Tuning a minibinder against a CENP-V/GFA domain protein

The target is a CENP-V/GFA domain-containing protein from Alphaproteobacteria.

Target sequence: MGDASYHGSCQCRAVTFEATLDLDHTITCNCSRCQRLGAVLSFTPAEKFHLSSGEDALVEYRFNKKMIAHRFCKICGIEPFAQGVSPDGAQMVAVNVNCLDGVDPRALASTHVDGRSV

Starting binder, 63 residues: DEFERRLKEVLRSESEEKAEELFEFLKKNGSTNQFYYAIAMFQANGLSSLASFFYERFKKLMR

Backbone model:
Amino acid sequence: MGDASYHGSCQCRAVTFEATLDLDHTITCNCSRCQRLGAVLSFTPAEKFHLSSGEDALVEYRFNKKMIAHRFCKICGIEPFAQGVSPDGAQMVAVNVNCLDGVDPRALASTHVDGRSV
Amino acid sequence: DEFERRLKEVLRSESEEKAEELFEFLKKNGSTNQFYYAIAMFQANGLSSLASFFYERFKKLMR
């Protein structure tokens, strides 16, 4: 219930991907980067995420404790996803739902979380 | 909201007991995305032990 396969891209489509995601329970976060991006997030394990093209257009950005690798397109500037490492070394992917084909993120129910920490 | 409140309490206290309480709350009331968000927040705040605590238990639920 909830998980489905989606295709997505940055604005210019230099970066394309597909992912299995739950869009019934997306999250918005007011951490400094997410707030500025206006990102709407859904998470998936790396085995359910596939970067279809554009590895050479992606730029990595890390900040704070540098545990999260933010991936943005060097051409159009859009961040379609960010990557974290689970404690056992497995990859987790936070997908920017604004980048999904055929999805209007303004129509989604989102949980709004204050991510600026304690 | 209740998820946010509980998550902030865990982050503030760094308590495994509070993390277990959050986990049980999400098990009954939450979504997969909230589990992943909590794990990511623990990692982002350098709380690797809590991230491991959450992730290992979450993997069992996904089976």
């Amino acid at each position: 219930m909830g998980d489905a396969s989606y295709h997505g891209s940055c604005q210019c489509r230099a970066v394309t991907f597909e992912a299995t995601l739950d869009l019934d329970h997306t999250i918005t976060c007011n951490c400094s980067r997410c707030q500025r991006l206006g990102a709407v997030l859904s998470f998936t394990p790396a085995e359910k995420f596939h970067l279809s093209s554009g590895e050479d257009a992606l730029v990595e950005y890390r900040f704070n404790k540098k545990m999260i690798a933010h991936r943005f397109c060097k051409i159009c500037g859009i961040e379609p996803f960010a990557q974290g490492v689970s404690p056992d070394g497995a990859q987790m992917v936070a997908v920017n739902v604004n980048c999904l084909d055929g999805v209007d993120p303004r129509a989604l129910a989102s949980t709004h979380v204050d991510g600026r920490s304690v | 909201d209740e998820f946010e409140r509980r998550l902030k309490e865990v982050l503030r206290s760094e308590s495994e007991e509070k993390a277990e309480e959050l986990f049980e709350f999400l098990k009954k009331n939450g979504s997969t995305n909230q589990f992943y968000y909590a794990i990511a927040m623990f990692q982002a705040n350098g709380l690797s032990s809590l991230a491991s605590f959450f992730y290992e238990r979450f993997k069992k639920l996904m089976r």

The structures and binding effects here are computed rather than measured, and they could be mistaken.

The first variant is F3→Y + Q43→L. The binder's F3, in helix 1, rests on target V113, and its Q43, in helix 3, hydrogen-bonds to the backbone of target V85. The predicted effect on binding is unfavorable. The binder shifts pose, Y3 finds no steady contact, and L43 lies against target F43 and M92. Leucine cannot make glutamine's hydrogen bond, though either change could be responsible.

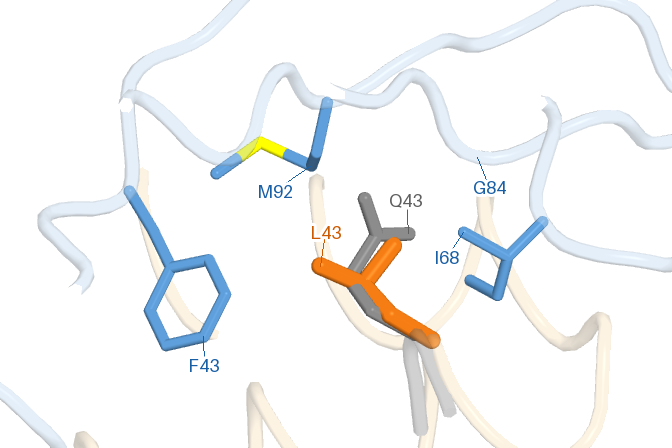
Q43→L near target F43, I68 and M92, with the old binder laid onto the new pose, the old side chain gray, the new one orange and target residues blue. Only one of the repeated predictions is pictured each time, with dashes for its possible hydrogen bonds; the text goes by what most predictions agree on, which may be fewer bonds.

Next is Y37→F + A44→M + Y55→W. In helix 3, Y37 sits on target I27, C29, F43 and V113, and A44 grazes target N64 and K65. Y55, in helix 4, lies along target S86, P87 and D88. With these changes, the binder's hold is expected to tighten. F37 keeps the same greasy neighbors, M44 makes a backbone hydrogen bond to K65, and W55 adds contact with target M92 and a hydrogen bond to D88. Any of these could help. This becomes the parent sequence, on which later changes are made.

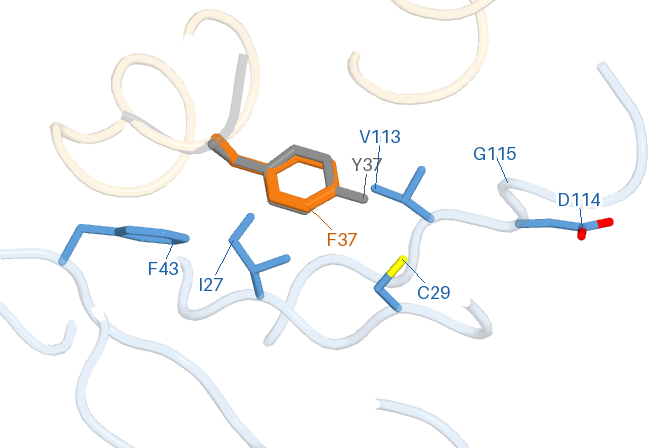
Y37→F among target I27, C29, F43 and V113.

S31→A + N33→R alters the start of helix 3. Loop residue S31 hydrogen-bonds to the target's D24 backbone, while N33 bonds to target S42 and the backbones of D22, D24 and F43. On this prediction, binding would be weaker. A31 touches only H25. R33 gains a salt bridge to target D3, but nears the positive K48 and keeps only F43 among its old partners. Arginine is probably too long for asparagine's niche.

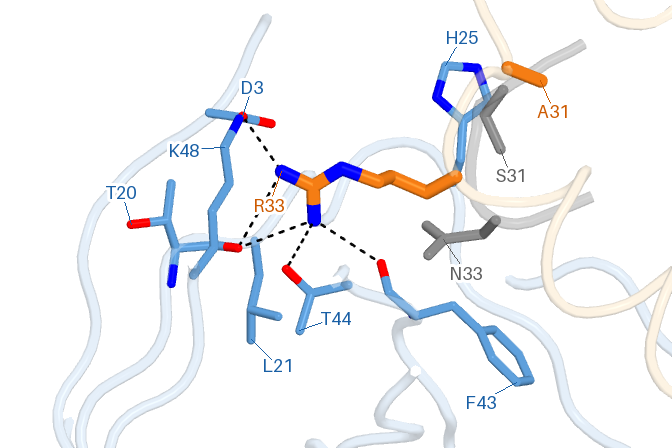
N33→R and S31→A with target D3, T20, H25, F43 and K48.

In D1→K + F37→K + Q43→N, the binder's terminal D1 barely reaches target T111, F37 occupies the greasy patch, and Q43 touches target M67 and P87 and bonds to V85. The variant is predicted to bind far less tightly than the parent sequence. K1 has no steady contact, N43 loses the bond, and K37 keeps phenylalanine's neighbors. Putting a charge among those nonpolar side chains is a likely cost.

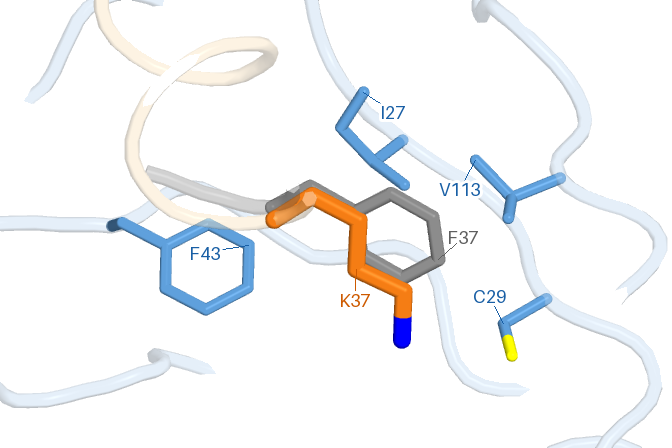
F37→K against target I27, C29, F43 and V113.

E56→R reverses a helix 4 charge that sits near the target's negative D88. Carrying it, the binder is modelled to bind like the parent sequence, which stays. R56 makes no steady contact, suggesting that this position and its apparent repulsion matter little.

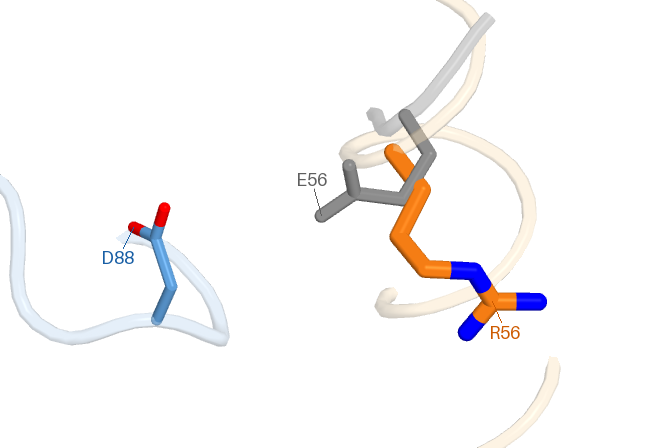
E56→R beside target D88.

Then comes K8→E + N33→L + Q34→L. K8, in helix 1, forms a salt bridge with target D114, N33 holds its hydrogen-bond network, and Q34, in helix 3, bonds to target T111. The computed result is greatly weakened binding. No reliable pose emerges, so the new contacts are unknown. Leucine side chains cannot hydrogen-bond, and E8 could repel D114.

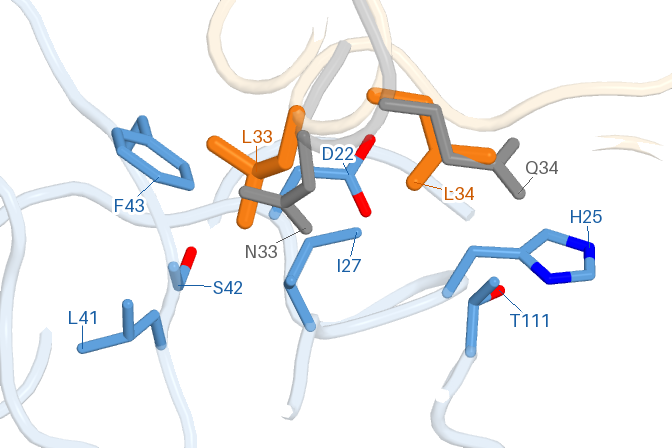
N33→L and Q34→L laid onto the earlier design's pose, near target D22, S42, F43 and T111.

N33→Q + Q34→A + I39→N changes the same polar pair, along with a helix 3 isoleucine resting on target P87. The predicted effect is strongly unfavorable. Q33 still bonds to the target's F43 backbone but loses the bonds to D22, D24 and S42, while A34 and N39 scarcely touch anything. Glutamine keeps the amide, so length may be crucial at 33, although the other losses could contribute.

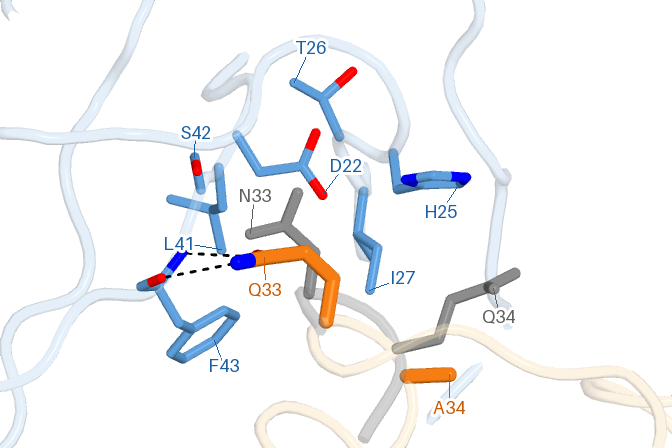
N33→Q and Q34→A near target D22, H25, I27, S42 and F43.

The next pair is E4→R + Y36→F. E4, in helix 1, bonds to the target's D114 backbone despite their like charges, and Y36, in helix 3, lies on target F43 and M92. With both changes, the hold is expected to loosen. F36 adds target P45, but R4 touches only V113, and the binder's K8 loses its hydrogen bonds. The backbone bond at position 4 may matter more than a complementary charge.

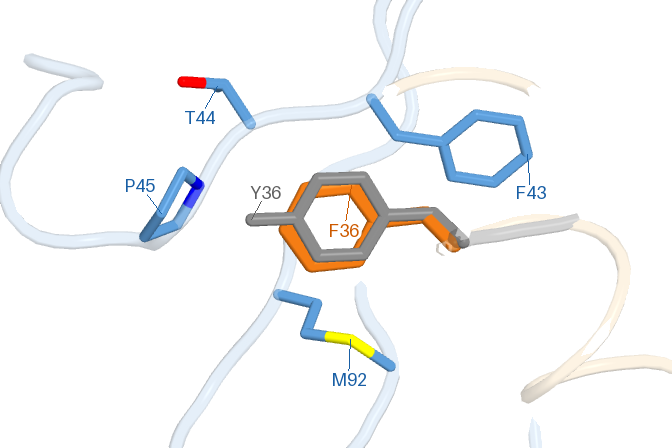
Y36→F with target F43, P45 and M92.

S31→G removes the loop side chain at a position that touches target H25 and bonds to the D24 backbone. On this prediction, binding would be stronger. G31 only brushes H25, so contacts don't explain the gain. Perhaps glycine lets the loop turn more comfortably into helix 3. The change joins the parent sequence.

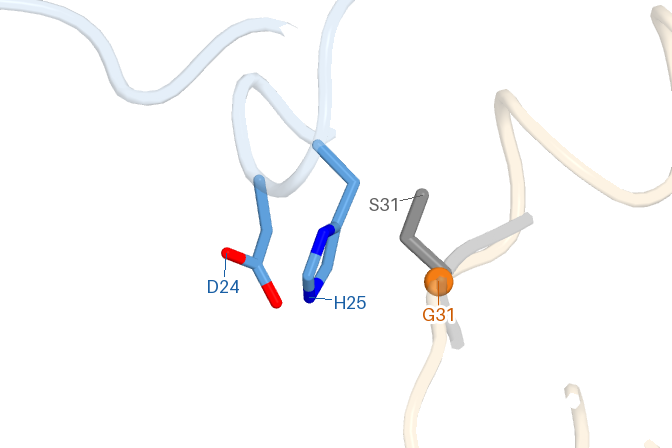
S31→G beside target D24 and H25.

In F3→W + T32→Q + F37→D, F3 lies on target T111 and V113, T32 in helix 3 grazes target D22, and F37 covers the greasy patch. This variant is predicted to bind much less tightly than the parent sequence, and it has no dependable pose. Burying aspartate's charge is the likeliest problem, though the bulkier W3 may also interfere.

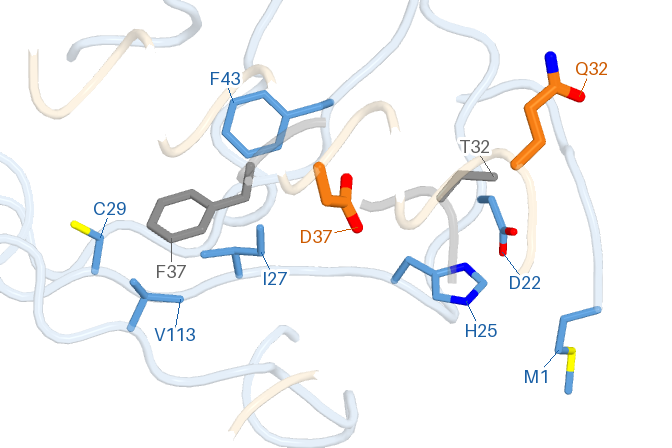
F37→D and T32→Q with target D22, I27, C29, F43 and V113.

K8→E + Q34→T + Y36→W replaces the residues that pair with target D114, bond to T111 and lie on F43 and M92, respectively. Carrying these, the binder is modelled to bind worse than the parent sequence. W36 adds target P45, but E8 loses the salt bridge and T34 the hydrogen bond. Those polar losses may outweigh what the larger ring offers.

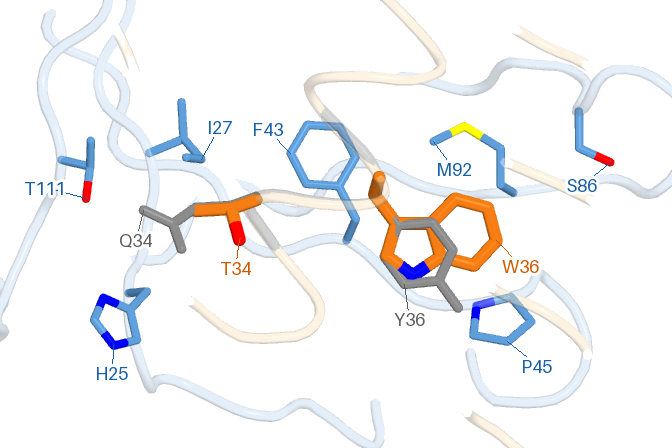
Y36→W and Q34→T near target H25, F43, P45, M92 and T111.

E4→N + S52→R changes the glutamate bonded to the target's D114 backbone and a helix 4 serine at the edge of target P87. The computed binding is essentially unchanged, and neither is kept. N4 preserves the bond without the like charge, and R52 remains peripheral. Removing that repulsion seems to offer little here.

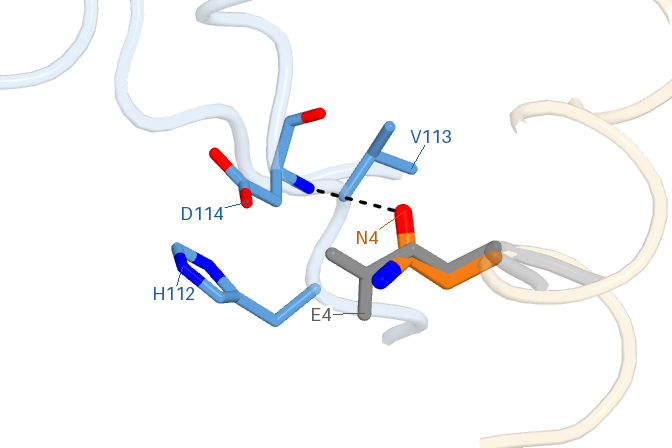
E4→N with target H112, V113 and D114.

E4→N + T32→K + A38→V again swaps the glutamate beside target D114. T32 hardly meets target D22, and A38, in helix 3, has no steady target contact. The predicted effect is favorable. N4 bonds to the backbones of target H112 and D114, K32 forms a salt bridge with target D3, and V38 stays out of contact. Since the previous variant with N4 was neutral, the salt bridge is an appealing but unproven explanation. All three enter the parent sequence.

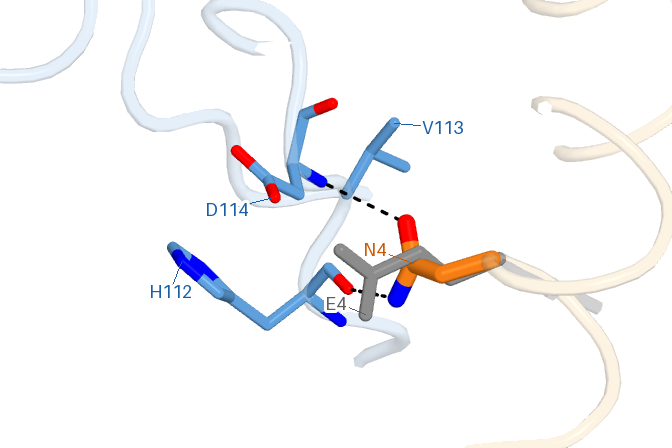
E4→N alongside target H112, V113 and D114.

F3→L + K32→M + S52→N replaces the ring on target T111 and V113, the lysine paired with target D3, and the serine near P87. With these present, the hold is expected to loosen sharply. L3 barely reaches its neighbors, M32 touches target D22 but has no salt bridge, and N52 stays marginal. Lost packing and lost charge pairing could both contribute.

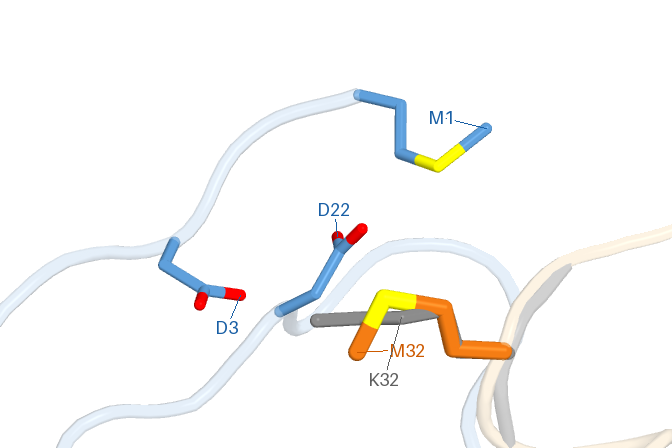
K32→M near target M1, D3 and D22.

In F37→V + I39→V + K59→Q, F37 sits on the greasy patch, I39 rests on target P87, and K59, in helix 4, forms a salt bridge with target D88. On this prediction, binding would be about the same, so the parent sequence stands. V37 loses C29 but keeps the rest of the patch, V39 still meets P87, and Q59 has no steady contact. Position 37 apparently needs nonpolar character more than a ring, and the salt bridge looks dispensable.

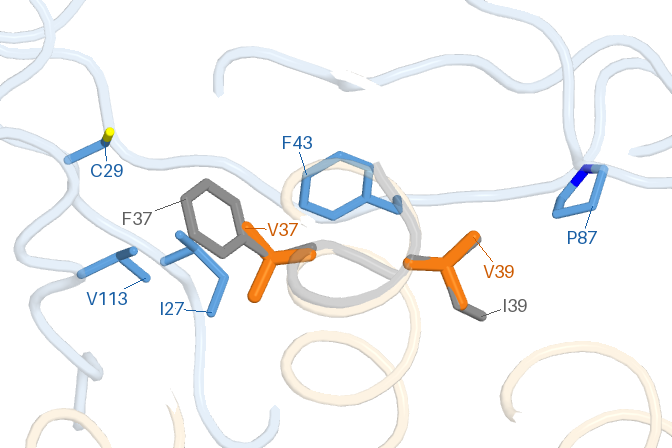
F37→V and I39→V with target I27, C29, F43, P87 and V113.

K8→R swaps the lysine that touches target S117 and pairs with D114. The variant is predicted to bind about as tightly as the parent sequence and is not kept. R8 trades the salt bridge for a hydrogen bond to S117. Given the glutamate variants, a positive charge here may matter more than its exact partner.

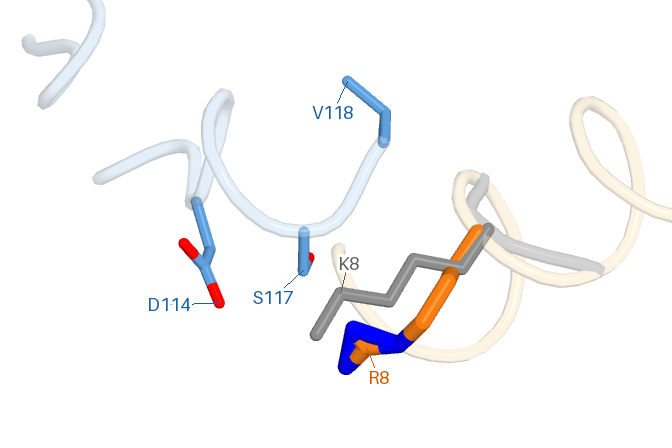
K8→R near target D114, S117 and V118.

Q34→N + R63→Q shortens a side chain that touches target H25 and I27 and bonds to T111, and replaces the binder's terminal arginine, which has no steady target contact. Carrying both, the binder is modelled to bind better than the parent sequence. N34 keeps only the T111 bond, and Q63 stays clear of the target. The contacts offer no clear explanation, and both changes are kept.

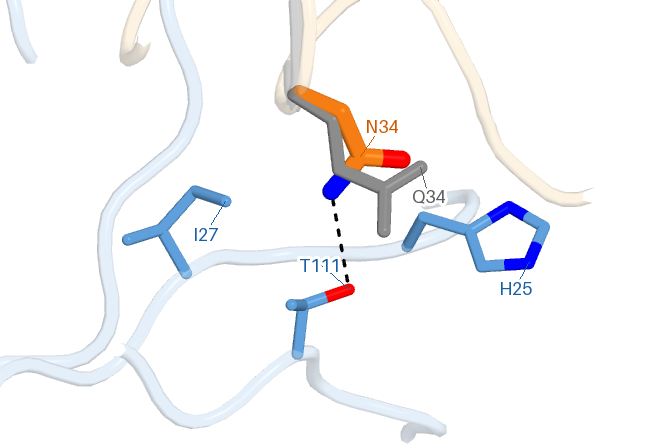
Q34→N with target H25, I27 and T111.

That variant is the best overall, predicted to bind far better than the starting binder, with a confidently modelled interface. It carries E4→N + S31→G + T32→K + Q34→N + Y37→F + A38→V + A44→M + Y55→W + R63→Q.

Final sequence: DEFNRRLKEVLRSESEEKAEELFEFLKKNGGKNNFYFVIAMFQMNGLSSLASFFWERFKKLMQ

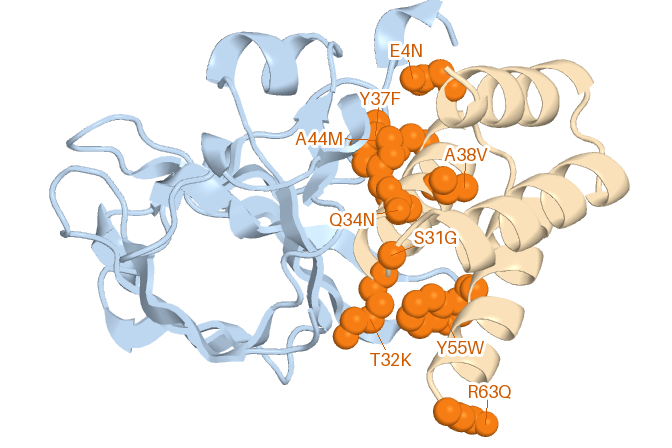
The final complex, with the target pale blue, the binder pale orange and side chains that differ from the start as orange spheres.

The predictions favor a binder anchored by helix 3, though most changes came in groups, so individual roles are inferred. Binder position 33 wants asparagine, bonding to target S42 and nearby backbone. Position 37 wants a nonpolar side chain on target I27, F43 and V113. Around these, the favored residues are glycine at 31, lysine at 32 for target D3, an amide at 34 for T111, tyrosine at 36 on M92, and glutamine at 43 for the V85 backbone.

In helix 1, the predictions favor phenylalanine at 3, a backbone-bonding residue such as asparagine at 4, and a positive charge at 8 near target D114. Methionine at 44 and tryptophan at 55 suit the surface around target K65 and D88, while the charges at 56 and 59 seem optional. The changes to avoid are a charge at 37, an acid at 8, and a longer or nonpolar side chain at 33.